Redesigning a nanobody against a plasmid stabilization protein

The target is a plasmid stabilization protein from Alphaproteobacteria: MTTPLPVIITPNAADDLTASWTYLRDRNPRAADEWLAGIRDTILDLGTMPEAHPIAPESREFDLAVRRALYGKATRWRIYFAVIDGAVRVLHVRHGRRSDWQP

The starting nanobody, numbered sequentially along the chain, is: EVQLVESGGGVVQPGGSLRLSCAASGFTFSDYVMYWYRQAAGIERELIASILSGGLAFYVDSVKGRFTISRDNSENTMYLQMNSLRAEDTGLYYCAAQKGELLLGPYTGYLDYWGQGTLVTVSS

Predicted structure:
Amino acid sequence: MTTPLPVIITPNAADDLTASWTYLRDRNPRAADEWLAGIRDTILDLGTMPEAHPIAPESREFDLAVRRALYGKATRWRIYFAVIDGAVRVLHVRHGRRSDWQP
Amino acid sequence: EVQLVESGGGVVQPGGSLRLSCAASGFTFSDYVMYWYRQAAGIERELIASILSGGLAFYVDSVKGRFTISRDNSENTMYLQMNSLRAEDTGLYYCAAQKGELLLGPYTGYLDYWGQGTLVTVSS
Repeated sequence: MTTPLPVIITPNAADDLTASWTYLRDRNPRAADEWLAGIRDTILDLGTMPEAHPIAPESREFDLAVRRALYGKATRWRIYFAVIDGAVRVLHVRHGRRSDWQP
Repeated sequence: EVQLVESGGGVVQPGGSLRLSCAASGFTFSDYVMYWYRQAAGIERELIASILSGGLAFYVDSVKGRFTISRDNSENTMYLQMNSLRAEDTGLYYCAAQKGELLLGPYTGYLDYWGQGTLVTVSS
């Protein structure tokens, strides 16, 4: 079993998490806390076999292999990440509305 | 010179409470993600909690619901409120800092600054 890669949340992704958590908390604090715990676990698990996740269609707009993982009810949350310098770097966390994430 | 100085450690009985502090200087505190790690004898340092500049906090499962991390950016200080302490919580508690990025998981090689630690002993 290989050691999982470090998982790093970039400032942009940290802002995404904070904004999303705040939005959810204002509506249902218990659900927001459950959401946060679940998405954290999903993100941490990206350190294990990160290349098993598909390359995101949006990757074509970068000189970088950006991958996507899904989270949540109906998989509406999208976690965009790349493997850079031996670490998983989470670039953005977006709700699954059409064209929400832009370069 | 950057300094992180932990305080508030001590000896407490199981079920008791302690509040740790981490006073920071030498950098712009609000630019940094702050962390608590602990190290028990014979094992590697383990992440226990982290907190973003905006106050969003993350916990490992073993402390969730018992420990609360917080920060006061105006006082350049981070805190760890530890309740319902158990013998397994005994160890040296370190604060750490990383500019901008949040490191999840146990890795320590990506963190910019570390304190010297404050000892917490939970014993009957």

All structures and binding outcomes here are computed predictions, not measurements.

What is the binding outcome of Gly54Lys with Leu103Val in the nanobody? A predicted improvement, and this variant becomes the baseline, the design that later steps build on. In CDR2, Gly54 has no stable contact, whereas Lys54 forms a salt bridge with target Asp15. In CDR3, Leu103 only brushes target Pro6, Val7 and Ile8, and the smaller valine still brushes the latter two. The new charge pair is a plausible reason for the gain, though the substitutions are not tested apart.

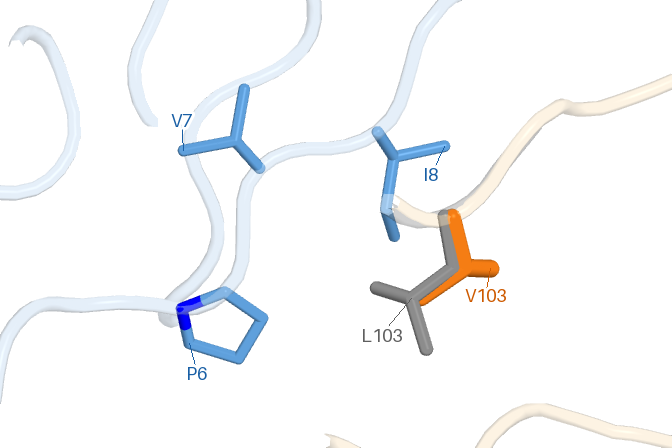
Leu103Val is shown beside target Pro6, Val7 and Ile8, with the old side chain gray, the new one orange and target residues blue. Each close-up shows one of several predicted models, with close polar atoms joined by dashes; the description keeps to bonds found in a majority of the models.

Is the Leu102Ile and Tyr107Ser variant better than the baseline, worse, or the same? Far worse in the prediction, so it is dropped. Ile102 keeps the backbone hydrogen bond and packing with target Ile9 and adds target Ala14. Ser107 still rests on target Pro6, but loses the tyrosine's packing on target Leu5 and its hydrogen bond to the Pro4 backbone. That loss may outweigh the additions, which also include binder Leu56 meeting target Thr18 and a backbone hydrogen bond from binder Tyr59 to target Arg40.

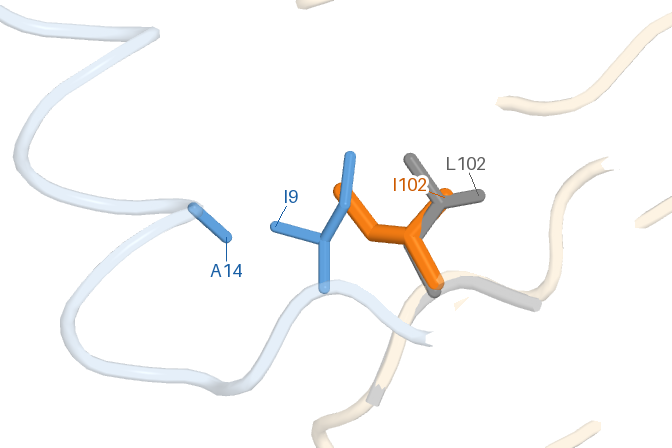
Leu102Ile is shown with target Ile9 and Ala14.

What do Gly105Tyr and Tyr107Met mean for binding? Greatly reduced predicted binding, and the baseline stands. Gly105 only grazes target Leu44, while Tyr105 packs against it and makes a backbone hydrogen bond with target Val7. Met107, like serine before it, holds target Pro6 but gives up Pro4 and Leu5. The shared loss suggests that this stretch of the target suits tyrosine, which combines a broad ring with a hydrogen-bonding hydroxyl.

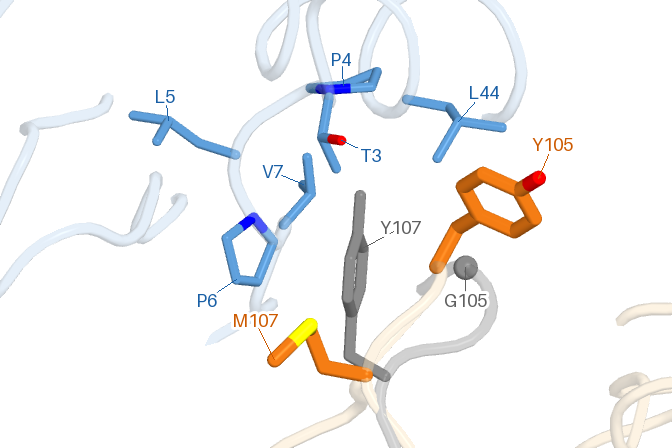
Gly105Tyr and Tyr107Met are shown with target Thr3 through Val7 and Leu44.

What is the outcome of Glu101Ile with Leu104Trp? A large reduction in computed binding, so neither is kept. Ile101 still packs on target Ile8 and adds Pro11, but cannot make glutamate's salt bridge with target Arg89. Trp104 keeps the backbone bond to target Val7 and the contacts with Ile9, Ile43 and Leu44, while trading packing on Val7 for Arg40. The lost charge pair, the bulkier side chain or both could be responsible.

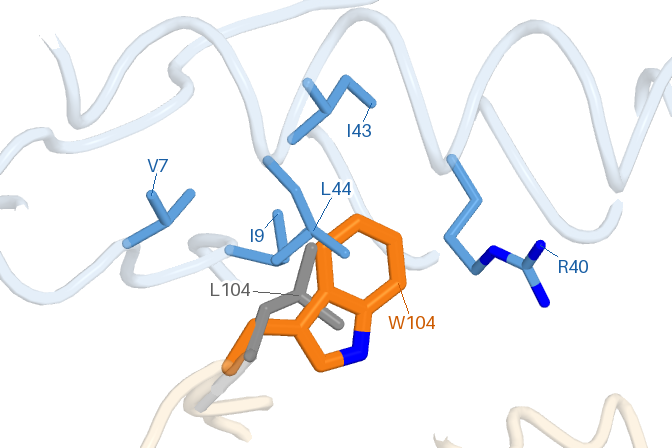
Leu104Trp is shown among target Val7, Ile9, Arg40, Ile43 and Leu44.

Is Gly100Glu with Leu104Arg better, worse, or the same? Predicted to be much worse, leaving the baseline unchanged. Binder Gly100 lies lightly against target Ile9, Thr10 and Pro11, and binder Leu104 sits among target Val7, Ile9, Ile43 and Leu44. The variant cannot be placed reliably on the target, so its contacts are unknown. Putting a charged arginine into that hydrophobic patch is probably costly.

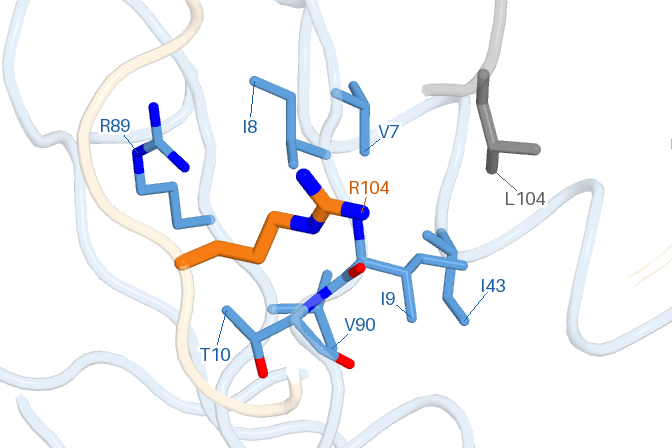
Leu104Arg, laid onto the baseline's pose, is shown near target Val7, Ile9, Ile43 and Arg89.

How do Leu52Gly and Leu104Glu affect binding? They sharply weaken it in the model and are discarded. Glycine removes the side chain that rests on target Ala14, and glutamate puts a negative charge where leucine meets the hydrophobic patch. No dependable bound arrangement emerges. With both signs of charge now faring badly at binder position 104, a need for a nonpolar residue is a reasonable inference.

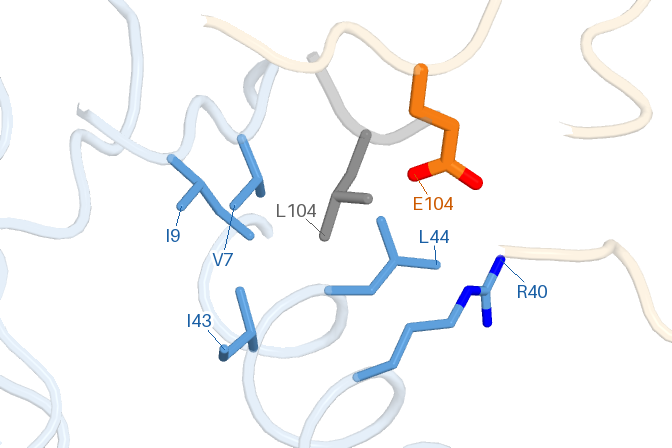
Leu104Glu, overlaid on the baseline's pose, is shown with target Val7, Ile9, Arg40, Ile43 and Leu44.

What comes of Leu52Ser with Leu102Glu? A large predicted reduction, and the baseline stays. Ser52 loses the contact with target Ala14. Glu102 keeps its backbone bond and packing with target Ile9 and even gains a salt bridge with target Arg40. Elsewhere, however, binder Leu56, Phe58 and Leu104 lose their packing on target Leu17, Leu36 and Val7, respectively, although binder Glu101 picks up target Pro11. A new salt bridge apparently need not repay a loosening of hydrophobic contacts.

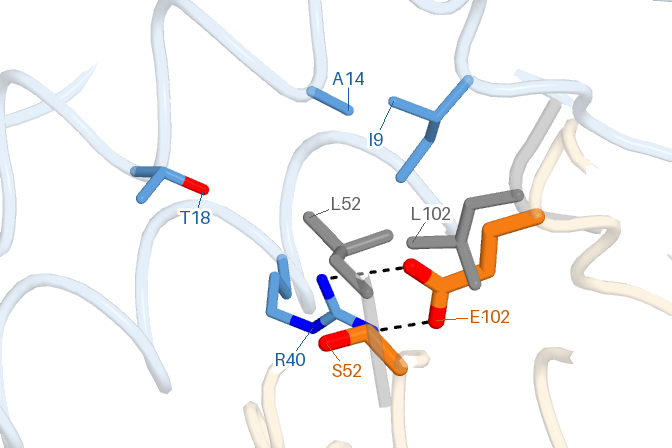
Leu102Glu and Leu52Ser are shown with target Ile9, Ala14, Thr18 and Arg40.

Does Leu102Pro with Gly105Ser come out better, worse, or the same? Far worse by prediction, so the pair is set aside. In the baseline, Leu102 bonds backbone to backbone with target Ile9, and Gly105 just reaches target Leu44. The variant's placement is too uncertain to read contacts from. Proline lacks a backbone amide hydrogen and restricts the chain's shape, so it may disrupt pairing with the target's strand.

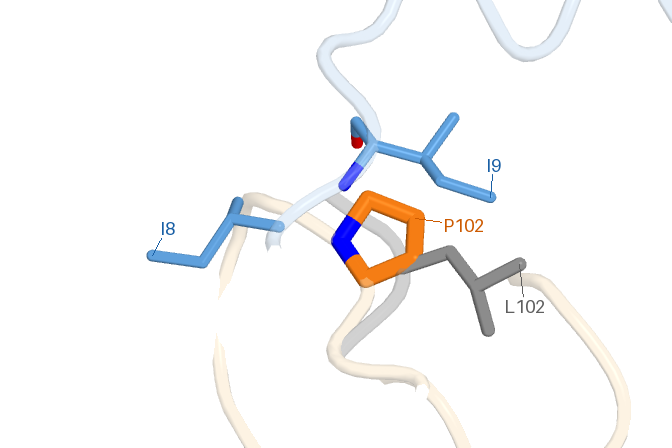
Leu102Pro is shown beside target Ile8 and Ile9.

What is the consequence of Gly100Phe with Leu104Arg? Much weaker expected binding, and neither is carried forward. Phenylalanine adds a large ring where glycine skims target Ile9 through Pro11, and arginine again replaces the leucine in the hydrophobic patch. The model finds no convincing complex. Arginine has now fared badly with different companions, which casts suspicion on it without clearing the substitutions at binder position 100.

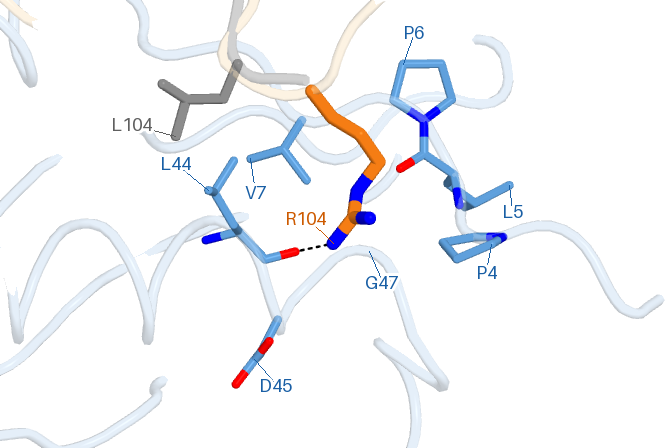
Leu104Arg is shown with target Pro4 through Val7, Leu44 and Asp45.

What is the binding outcome of Leu52Ser, Gly100Asn and Pro106Asn together? A computed improvement, and all three enter the baseline. Ser52 exchanges packing on target Ala14 for a faint touch on Thr18, Asn100 only grazes target Pro11, and binder position 106 has no stable contact before or after. Elsewhere, binder Leu56 gains packing on target Thr18, and binder Tyr107 gains a hydrogen bond to the backbone of target Leu5. The substituted residues' own contacts do not explain the gain, which may come from how the loops settle.

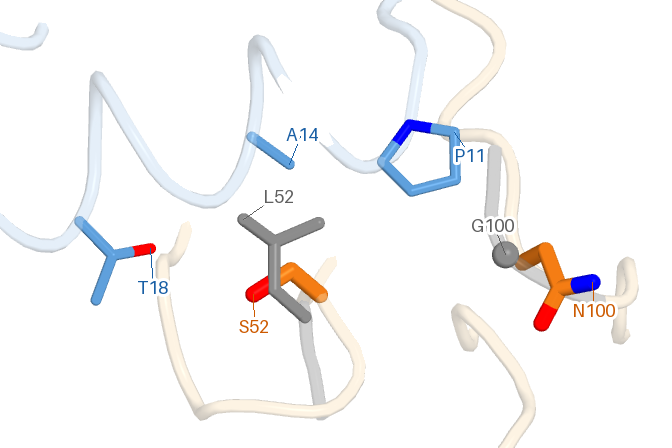
Leu52Ser and Gly100Asn are shown with target Pro11, Ala14 and Thr18.

Is Asn100Ile with Leu104Phe better than this baseline, worse, or the same? Far worse as modelled, so it is not adopted. Asn100 has only its light contact with target Pro11, but Leu104 packs against target Val7, Ile9, Arg40, Ile43 and Leu44. The variant has no trustworthy bound position. Phenylalanine is nonpolar, so this step and the tryptophan result hint that the patch selects for shape as well, though Ile100 may share the blame.

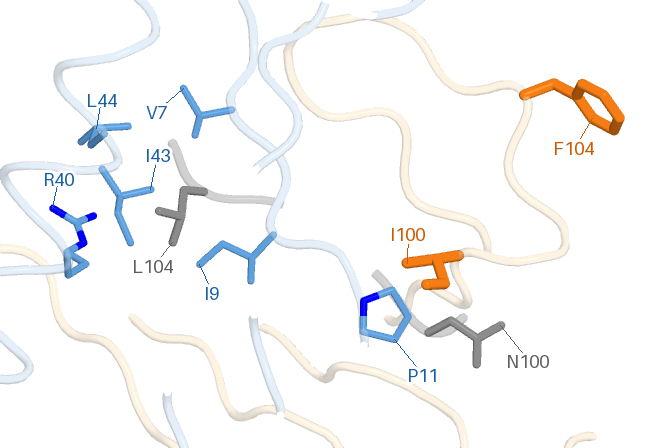
Leu104Phe and Asn100Ile, laid onto the baseline's pose, are shown with target Val7, Ile9, Pro11, Arg40, Ile43 and Leu44.

What do Lys54Gly and Asn106Pro, both returns to starting residues, do to binding? They greatly reduce it in the prediction, so lysine and asparagine stay. Gly54 forfeits the salt bridge with target Asp15, and binder Leu104 loses its packing on target Arg40. Neither residue at binder position 106 holds a steady contact. This supports a role for the salt bridge, although proline could also act through loop shape.

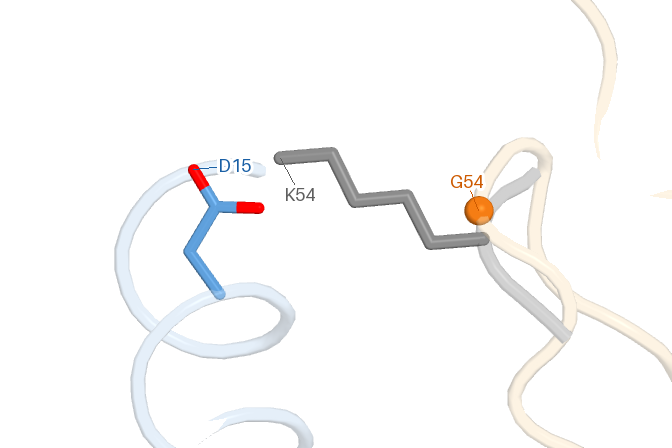
Lys54Gly is shown with target Asp15.

What results from Ser52Glu with Leu56Tyr? A steep fall in predicted binding, and the baseline holds. Binder Leu56 nestles among Leu17, Thr18, Trp21 and Leu36 on the target's helices, while Ser52 just reaches target Thr18. The variant does not dock with any certainty. Tyrosine may be too large for the leucine's place, and glutamate may be unwelcome near target Asp15.

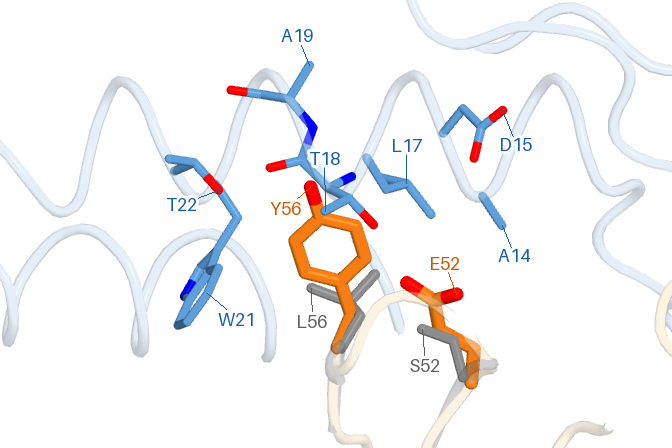
Leu56Tyr and Ser52Glu, overlaid on the baseline's pose, are shown with target Ala14, Asp15, Leu17, Thr18 and Trp21.

Is Leu102Ile with Gly105Ser better, worse, or the same? Predicted to be better, and it becomes the baseline. Ile102 preserves the backbone bond and packing with target Ile9 and also reaches Ala14. Where glycine only grazes target Leu44, Ser105 hydrogen bonds to the backbone of target Val7 through both its backbone and its side chain, plausibly extending the pairing along that strand. Binder Tyr107 loses its bond to target Leu5. Both substitutions appear in earlier losing pairs, which suggests that their partners there, Tyr107Ser and Leu102Pro, do the damage, although the baseline has since changed.

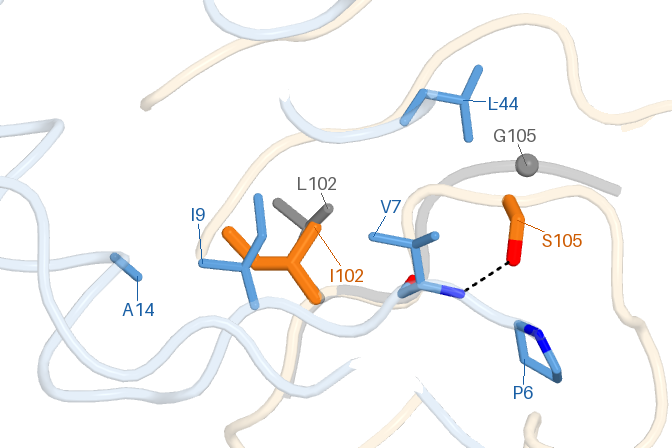
Leu102Ile and Gly105Ser are shown with target Pro6, Val7, Ile9, Ala14 and Leu44.

How does binding respond to Ile102Leu with Val103Leu? It is essentially unaltered in the model, and the baseline is retained. Leu102 lets go of target Ala14 but keeps its hold on Ile9. Leu103 brushes target Pro6 and Ile8 as well as Val7, and binder Phe58 gains packing on target Ile9. These similar hydrophobic residues seem close to interchangeable here, unless their effects cancel.

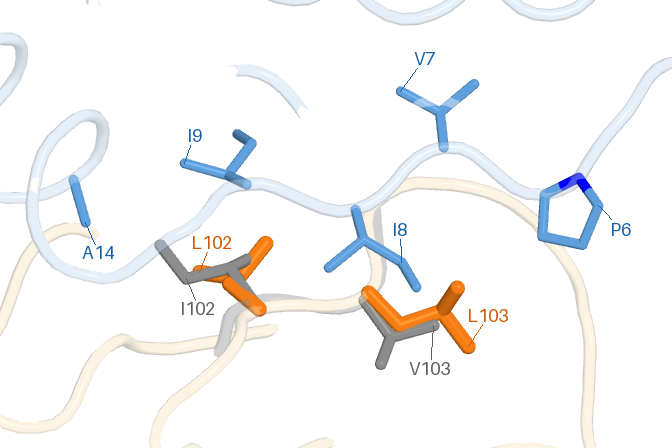
Ile102Leu and Val103Leu are shown with target Pro6 through Ile9 and Ala14.

What is the outcome of Asn100Pro, Ser105Lys and Tyr107Ile? A large computed reduction in binding, so none is kept. This step removes the serine hydroxyl that bonds to target Val7 and the tyrosine that engages target Pro4, Leu5 and Pro6. It also puts a rigid proline at the position next to target Pro11. Any of these could hurt, and the predicted complex is too uncertain to say which.

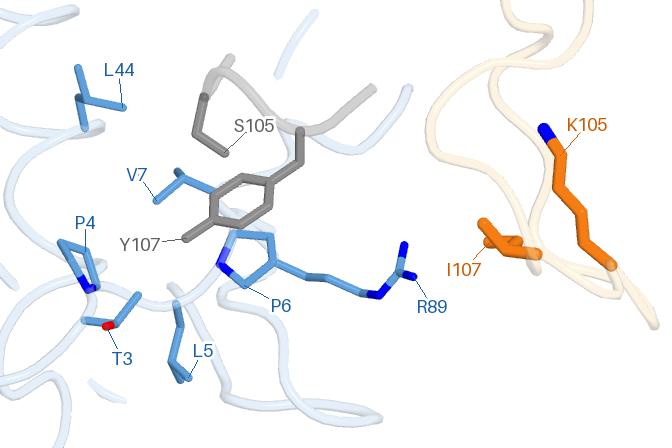
Tyr107Ile and Ser105Lys, laid onto the baseline's pose, are shown with target Thr3 through Val7, Leu44 and Arg89.

Does Phe58Ile with Ser105Glu fare better, worse, or the same? Much worse in the prediction, and the baseline is unchanged. Binder Phe58 lies against target Leu36 and Arg40, a surface that isoleucine may cover less well than a flat ring. Glutamate's side chain cannot donate a hydrogen bond to the target's Val7 backbone as serine's can. Without a reliable placement for the variant, both explanations remain inferences.

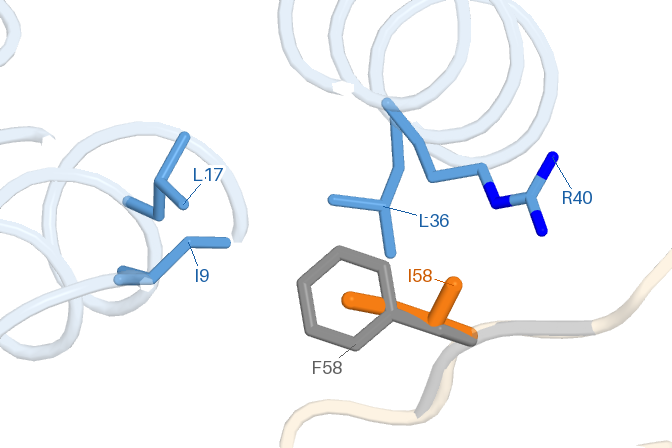
Phe58Ile, overlaid on the baseline's pose, is shown with target Ile9, Leu17, Leu36 and Arg40.

What is the consequence of Leu56Thr, Ile102Leu and Ser105Arg? Greatly reduced predicted binding, so the variant is dropped. Threonine offers less nonpolar surface to target Leu17, Trp21 and Leu36, and arginine puts a long charged chain where serine bonds to target Val7. The new contacts cannot be read with confidence. Since leucine at binder position 102 pairs with target Ile9 in earlier baselines, the other two substitutions are the likelier causes.

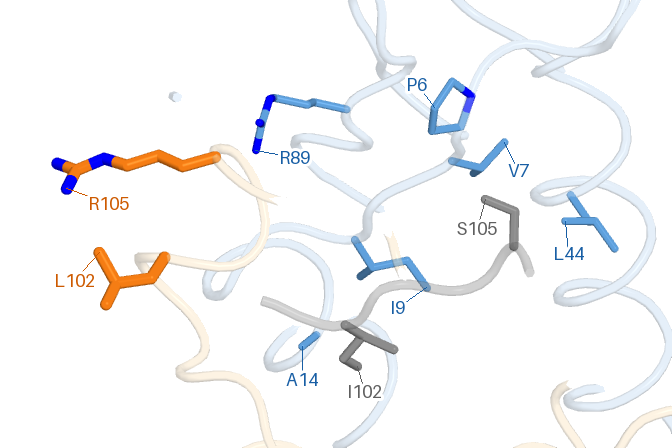
Ile102Leu and Ser105Arg, laid onto the baseline's pose, are shown with target Pro6, Val7, Ile9, Ala14, Leu44 and Arg89.

The best design overall carries Leu52Ser, Gly54Lys, Gly100Asn, Leu102Ile, Leu103Val, Gly105Ser and Pro106Asn. It is predicted to bind far better than the starting nanobody, with a confidently modelled interface. Its sequence is: EVQLVESGGGVVQPGGSLRLSCAASGFTFSDYVMYWYRQAAGIERELIASISSKGLAFYVDSVKGRFTISRDNSENTMYLQMNSLRAEDTGLYYCAAQKNEIVLSNYTGYLDYWGQGTLVTVSS

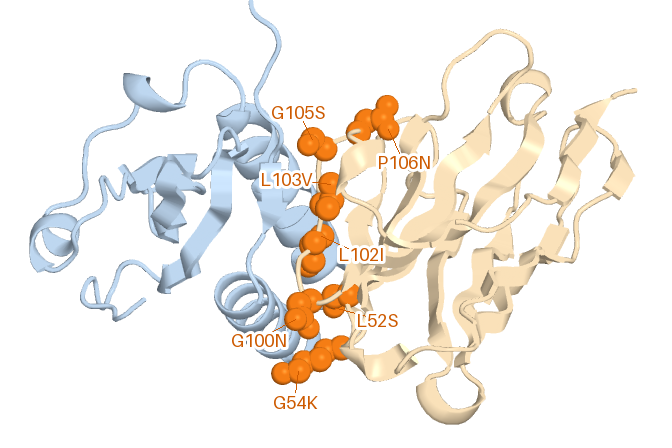
The final complex is shown with the target pale blue, the binder pale orange and the side chains that differ from the start as orange spheres.

The predictions favor a binder whose CDR3 pairs backbone to backbone with the target strand at Val7 and Ile9. On the binder, that goes with isoleucine or leucine at 102, leucine at 104 for the hydrophobic patch, and a small, hydrogen-bonding serine at 105. Around this core, binder Tyr107 covers target Pro4 through Pro6, and binder Glu101 pairs with target Arg89. Binder Tyr110, never varied, rests on target Pro6 and Ile8. In CDR2, the favored residues are a positive lysine at 54 opposite target Asp15, with leucine at 56 and an aromatic phenylalanine at 58 against the target's helices.

The predictions disfavor charged or aromatic residues at binder position 104, proline or glutamate at 102, large or charged residues at 105, and the replacements tried for Leu56, Phe58 and Tyr107. Because every step combines substitutions, these preferences are inferred from patterns across variants. Taken together, they favor preserving the backbone pairing and close hydrophobic fit, and adding polar contacts only where that fit survives.